# Side-chain replacements in a minibinder against a HEPN domain protein

The target was the pEK499-p136 HEPN domain-containing protein from Alphaproteobacteria: MAQTGEATKWIENQEFFNQLSMSEKQEAGSFSFIWGVFELQVMTILQKAQPYPSMSLSVARDYAVSQHLPDCDLSEEKAYFRAHFFESDGAERSTWPGASFREHDRADEIKDVLLNSSVDHSKDAEILIRVVYRFRNNFFHGYKWAYRLQGQAKNFANSSSVLIKLMPQFS

The starting binder had 63 residues: DSDFNKEALKALAKAFKGPVNAKKLKKLNKYIKKKGKGLSKAIQRLAEGMSIYIEFLEEAERS

This is the structural model for those sequences.
């Protein structure tokens, strides 16, 4: 039986969760819900092109650049993540994942677009969904997930805003 | 089922036009869990995310 280890994990997560501010709890919960809505939206829209697509980074990227999805202005969210990851001169902050991105994430492409002040709605959407997808995968799995939520309210809020803007019926 | 997914998305969009609270979302999530049983991973993940959000809303309402 793994009861001792599981009970310790549960207690530690409850302790970390209780230490979160109201804003952190609200934004983390909102993001979890909005991600679920987004996944349903993506699967519903793309089912016309495939018999049963599974959610993946490539599927989410295809949705974000879909010709049927109207252009949306993500400049505020782009500016947020740009400032979150990079200094004003383009130097990487400790928040930038760097080598922690998987090969398929193409971190160099994400950095180049975030540092580019030119507006390209389709490219910006595609790049920001990669950031949001990795954020979702990194913060809601594993043993100490509640600890990783600390200080993340703005990341959740901006990630949620990206997802909402990519679902026009919710904007 | 694609038709159910579209109905769920429509119900969610409608729910967000007014104030959102734990009671309202609990009712919607119960409907989604019941009608979406055995459907896609997307429906399962939606129900899970909504359950988590409902817990956060309930905690905030108690504060």
């Amino acid at each position: 039986m793994a009861q001792t280890g599981e009970a310790t994990k549960w207690i530690e997560n409850q302790e970390f969760f209780n230490q979160l501010s109201m804003s952190e709890k609200q934004e983390a919960g909102s993001f979890s819900f909005i991600w679920g809505v987004f996944e349903l939206q993506v699967m519903t829209i793309l089912q016309k092109a495939q018999p049963y697509p599974s959610m993946s980074l490539s599927v989410a990227r295809d949705y974000a650049v879909s010709q049927h999805l109207p252009d949306c202005d993500l400049s505020e969210e782009k500016a947020y993540f740009r400032a979150h990851f990079f200094e004003s001169d383009g130097a990487e902050r400790s928040t930038w994942p760097g080598a922690s991105f998987r090969e398929h994430d193409r971190a160099d492409e994400i950095k180049d677009v975030l540092l580019n002040s030119s507006v390209d709605h389709s490219k910006d959407a595609e790049i920001l969904i990669r950031v949001v997808y990795r954020f979702r995968n990194n913060f809601f799995h594993g043993y100490k997930w509640a600890y990783r939520l600390q200080g993340q309210a703005k990341n959740f809020a901006n990630s949620s805003s990206v997802l909402i803007k990519l679902m026009p019926q919710f904007s | 089922d694609s038709d159910f997914n579209k109905e769920a998305l429509k119900a969610l969009a409608k729910a967000f036009k007014g104030p959102v609270n734990a009671k309202k979302l609990k009712k919607l999530n119960k409907y989604i869990k019941k009608k979406g049983k055995g459907l896609s991973k997307a429906i399962q993940r939606l129900a899970e995310g909504m359950s988590i959000y409902i817990e956060f809303l309930e905690e905030a309402e108690r504060s």

The site was largely helical. Binder helices 1 and 3 covered a hydrophobic patch formed by target Phe33, Val37, Leu40 and Phe170, with Glu39 and Thr44 at its edges. Helix 3 continued over target Gly29 toward Phe17 and Lys25.

All structures, and all gains or losses in binding, were computed rather than measured. Each design was compared with its parent sequence, the best one up to that point.

## Design 1: Phe56Tyr

Phe56Tyr, in helix 3, scored below the parent sequence. The phenylalanine had rested against target Phe17, Lys25, Ala28 and Gly29. An added hydroxyl may have been awkward in that arrangement, but the variant could not be placed reliably enough to tell.

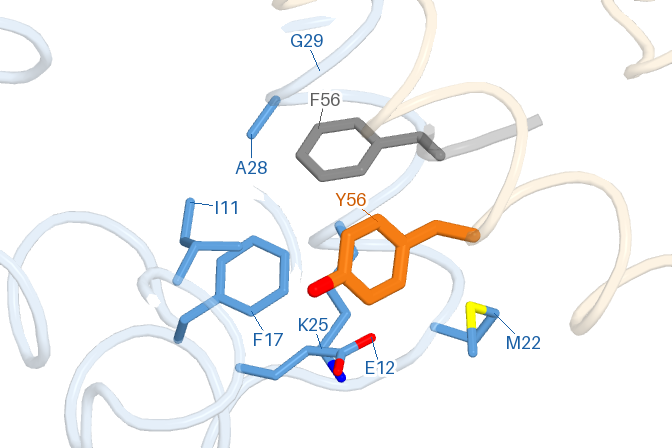
Phe56Tyr near target Phe17, Lys25, Ala28 and Gly29, with the old side chain gray, the new one orange and target residues blue. These views use one predicted model apiece and draw its polar contacts as dashes; some don't hold up in repeat predictions, and the text doesn't count them.

## Design 2: Leu9Ile

In helix 1, Leu9Ile was predicted to impair binding. Leucine had met target Leu40, Gln41 and Thr44; isoleucine's contacts were uncertain. Both are hydrophobic, so branching closer to the backbone probably suited the packing or the helix less well.

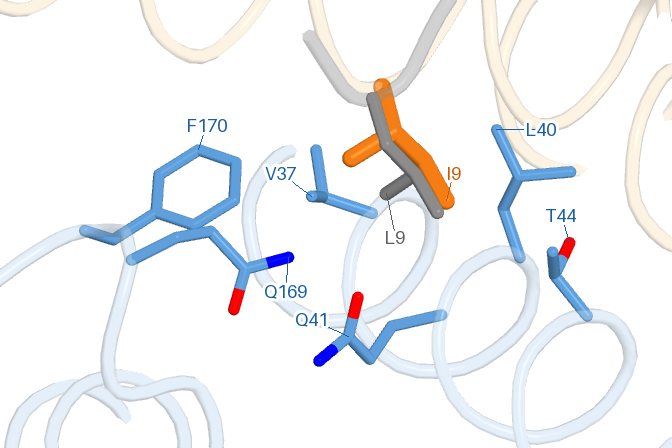
Leu9Ile beside target Leu40, Gln41 and Thr44.

## Design 3: Arg45Asp and Met50Trp

Arg45Asp with Met50Trp, both in helix 3, was inferior by the score. Arginine had formed a salt bridge with target Glu39, though close to positive Arg136, and methionine had touched target Phe33. Aspartate might repel Glu39 and tryptophan might crowd Phe33, but neither effect was isolated.

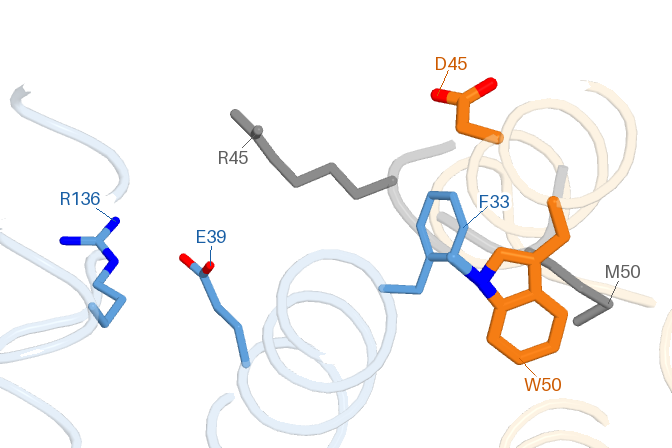
Arg45Asp and Met50Trp with target Phe33, Glu39 and Arg136.

## Design 4: Met50Glu

Met50Glu alone scored far below the parent sequence and gave no dependable complex. Methionine had offered a flexible, nonpolar surface to target Phe33. A carboxylate beside that ring would likely lose water without gaining a partner.

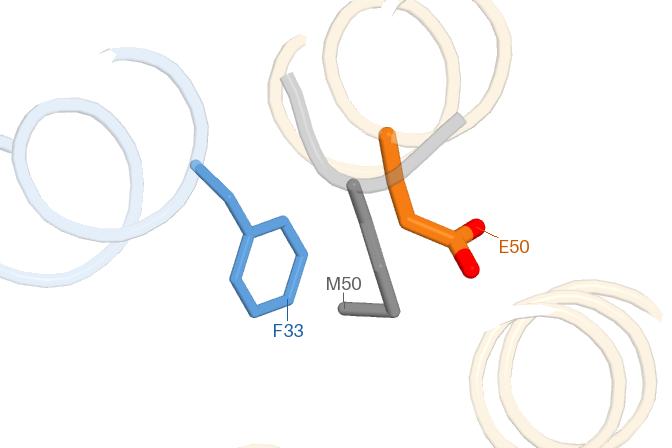
Met50Glu next to target Phe33.

## Design 5: Ser2Thr

Ser2Thr, at the start of helix 1, scored about level with the parent sequence and was not kept. Serine had made no consistent contact, and threonine only grazed target Thr44, apparently too little to matter.

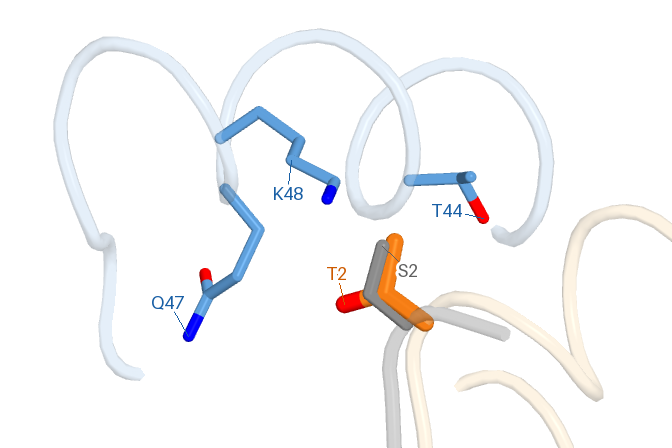
Ser2Thr with target Thr44, Gln47 and Lys48.

## Design 6: Tyr53Glu

The helix 3 replacement Tyr53Glu was predicted to impair binding. The ring had lain across target Gly29, Ser30 and Phe33. Small residues leave a flat surface that suits an aromatic ring, and glutamate presumably covered it poorly, although its position was unresolved.

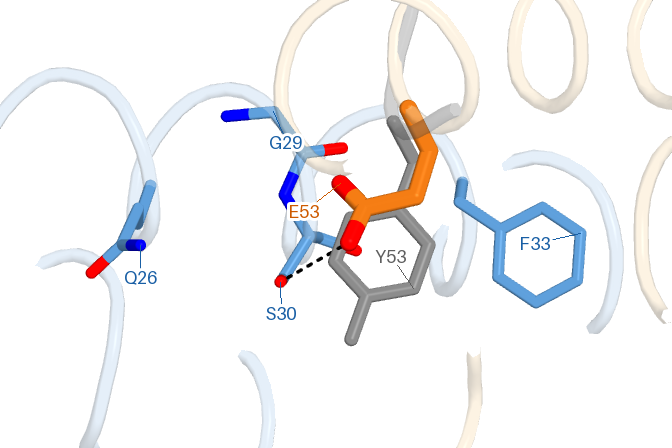
Tyr53Glu by target Gly29, Ser30 and Phe33.

## Design 7: Lys41Tyr and Tyr53Glu

Combining Lys41Tyr with Tyr53Glu gave a design far inferior by the score. The ring over target Gly29 was again gone. Binder Lys41, in helix 3, had no stable target partner, so the contacts did not explain the larger drop.

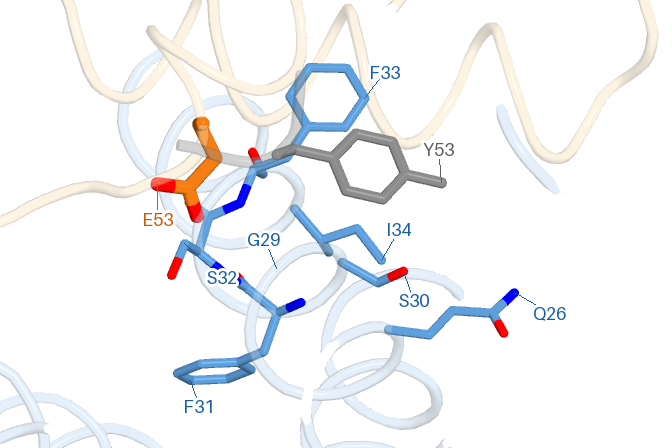
Tyr53Glu, laid onto the earlier design's pose, with target Gly29, Ser30 and Phe33.

## Design 8: Lys41Glu and Met50Ser

Lys41Glu with Met50Ser scored below the parent sequence, and its docking was uncertain. Serine was probably too short and polar to replace methionine against target Phe33, though the charge reversal at binder position 41 may also have contributed.

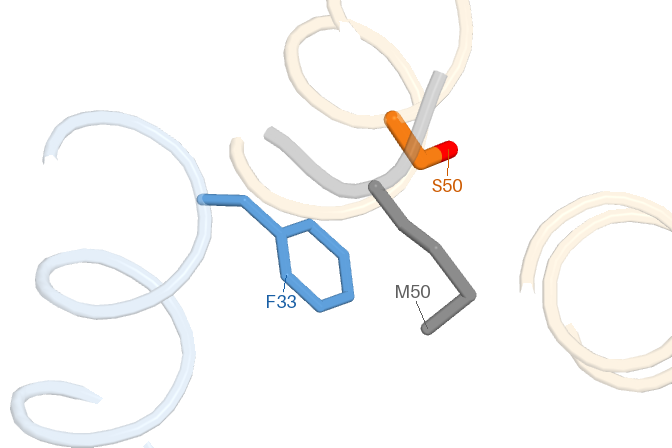
Met50Ser beside target Phe33.

## Design 9: Lys6Leu

Lys6Leu, in helix 1, was inferior by the score. Lysine had leaned on target Thr44, something leucine could in principle also do. With no trustworthy model of the variant complex, the cause remained unclear.

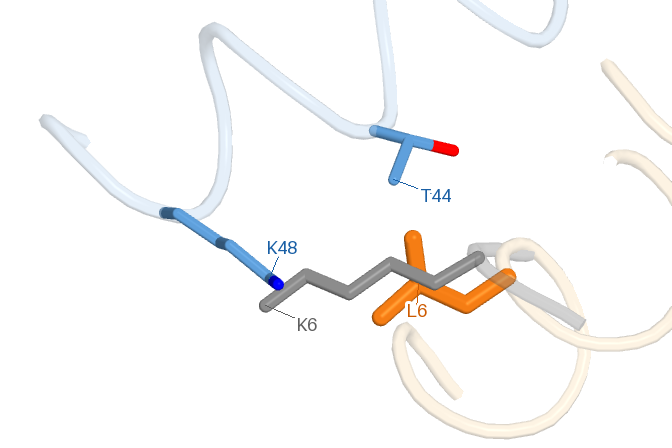
Lys6Leu near target Thr44 and Lys48.

## Design 10: Leu12Lys and Ala42Leu

Together, Leu12Lys and Ala42Leu were predicted to impair binding. Binder Leu12, in helix 1, had nestled among target Phe33, Val37 and Phe170, while Ala42, in helix 3, had fitted against target Glu39, Leu40 and Met43. A buried charge, excess bulk or both could have been responsible.

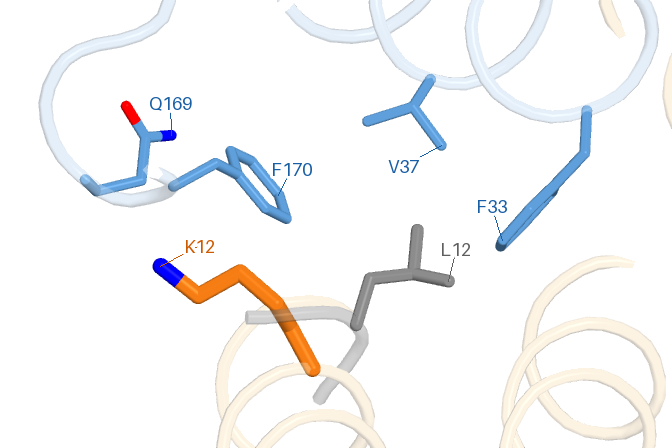
Leu12Lys, overlaid on the earlier design's pose, with target Phe33, Val37 and Phe170.

## Design 11: Ile52Phe

Ile52Phe, in helix 3, scored above the parent sequence. Isoleucine had only brushed target Ser32, whereas phenylalanine packed against target Phe17, Gly29 and Ser32. The longer, flat side chain seemed to fill unused space. This design became the parent sequence.

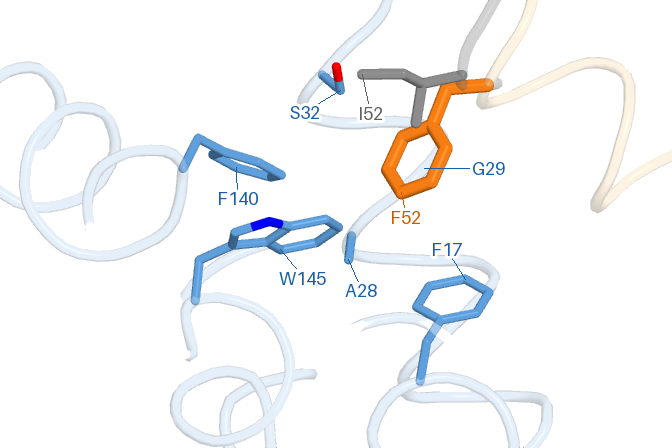
Ile52Phe among target Phe17, Gly29 and Ser32.

## Design 12: Phe56Tyr

With binder Phe52 in place, Phe56Tyr scored far below the new parent sequence. Binder Phe56 had contacted target Phe17, Lys25, Gln26 and Gly29. No reliable placement emerged, again suggesting that the hydroxyl fitted poorly in this arrangement.

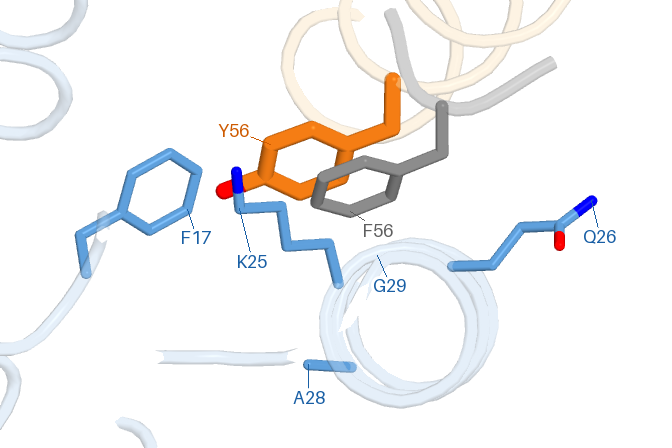
Phe56Tyr with target Phe17, Lys25, Gln26 and Gly29.

## Design 13: Glu55Ala and Phe56Tyr

Glu55Ala with Phe56Tyr was predicted to improve binding greatly. Glutamate had made no lasting contact, but alanine packed against target Ile11 and Phe17. The binder shifted, and its Tyr56 lay against target Met22, Lys25 and Gln26, hydrogen bonding to Gln26. Binder Ser51 gained packing with target Ala7 and a backbone hydrogen bond to Thr8, while binder Phe52 reached target Ala28.

Only Glu55Ala separated this design from design 12, so it made the difference when tyrosine was present; it was never tried alone. Plausibly, the small, neutral residue let helix 3 settle where the hydroxyl had a partner. Both replacements were carried forward.

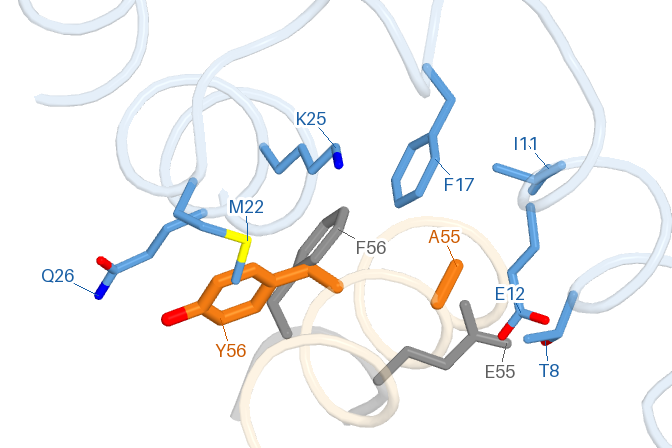
Glu55Ala and Phe56Tyr with target Ile11, Phe17, Met22, Lys25 and Gln26.

## Design 14: Asn5Glu and Ser40Asp

Asn5Glu plus Ser40Asp was far inferior by the score. Asparagine, in helix 1, had touched target Leu40 and Thr44, while serine, in a loop, had no regular contact. Charge beside target Leu40 may have been costly, but an effect on the binder's loop could not be excluded.

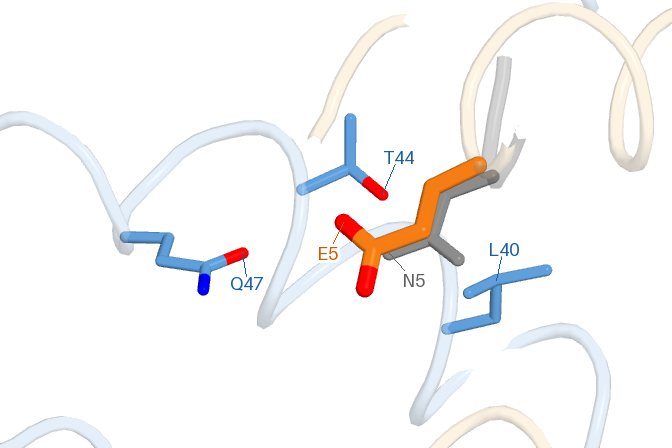
Asn5Glu near target Leu40, Thr44 and Gln47.

## Design 15: Lys33Ile

Lys33Ile, in helix 2, left predicted binding essentially unchanged. Glancing contacts with target Gln3 and Ala7 gave way to an equally faint one with Thr4, and binder Ala42 lost its packing against target Leu40. The position appeared peripheral, and the replacement was dropped.

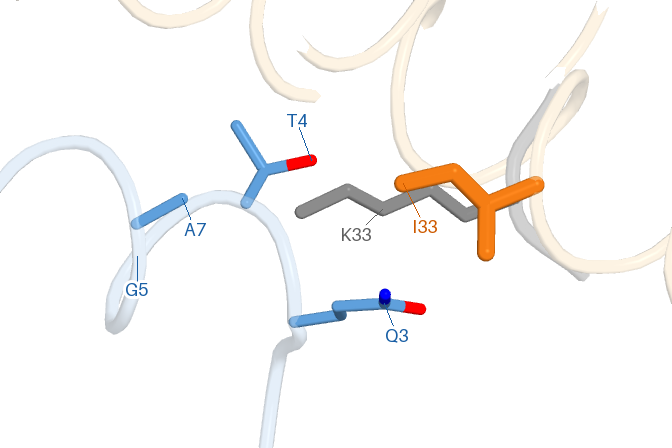
Lys33Ile beside target Gln3, Thr4 and Ala7.

## Design 16: Leu25Tyr and Met50Leu

Leu25Tyr, in helix 2, with Met50Leu scored far below the parent sequence. Both original side chains had pressed against target Phe33. A larger ring or a branched chain might have disturbed that shared packing, but the new geometry was uncertain and the two effects inseparable.

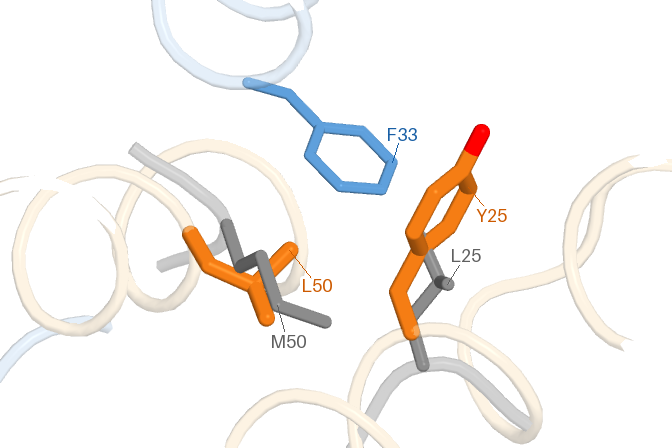
Leu25Tyr and Met50Leu, superposed on the earlier design's pose, with target Phe33.

## The resulting binder

Design 13 was the best overall, carrying Ile52Phe, Glu55Ala and Phe56Tyr. It scored far above the start, and its interface was confidently predicted.

Its sequence was: DSDFNKEALKALAKAFKGPVNAKKLKKLNKYIKKKGKGLSKAIQRLAEGMSFYIAYLEEAERS

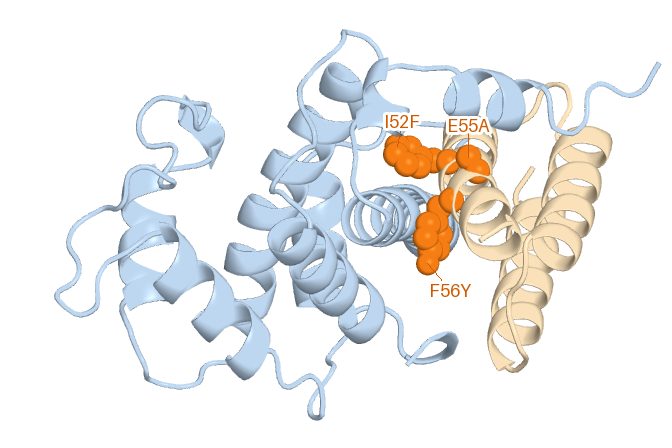
The final complex, with the target pale blue, the binder pale orange, and Ile52Phe, Glu55Ala and Phe56Tyr as orange spheres.

## What this target wants from a binder

The predictions favored nonpolar cover for target Phe33, Val37, Leu40 and Phe170, supplied by binder Leu9, Leu12, Ala13, Phe16, Leu25, Ala42, Ile43, Leu46 and Met50. At the edges, the best design kept Asn5 and Lys6 against target Thr44, with salt bridges from binder Arg45 and Glu59 to target Glu39 and Lys25, respectively.

Along helix 3, they favored aromatic rings at positions 52 and 53 around target Gly29, and a small alanine at 55 paired with a hydrogen-bonding tyrosine at 56. They disfavored that tyrosine while Glu55 remained, glutamate at 50 or 53, isoleucine at 9 and leucine at 6. Evidence against charge at 5 or 12, acid at 45 and bulk at 25 or 42 was weaker, since it came only from paired replacements.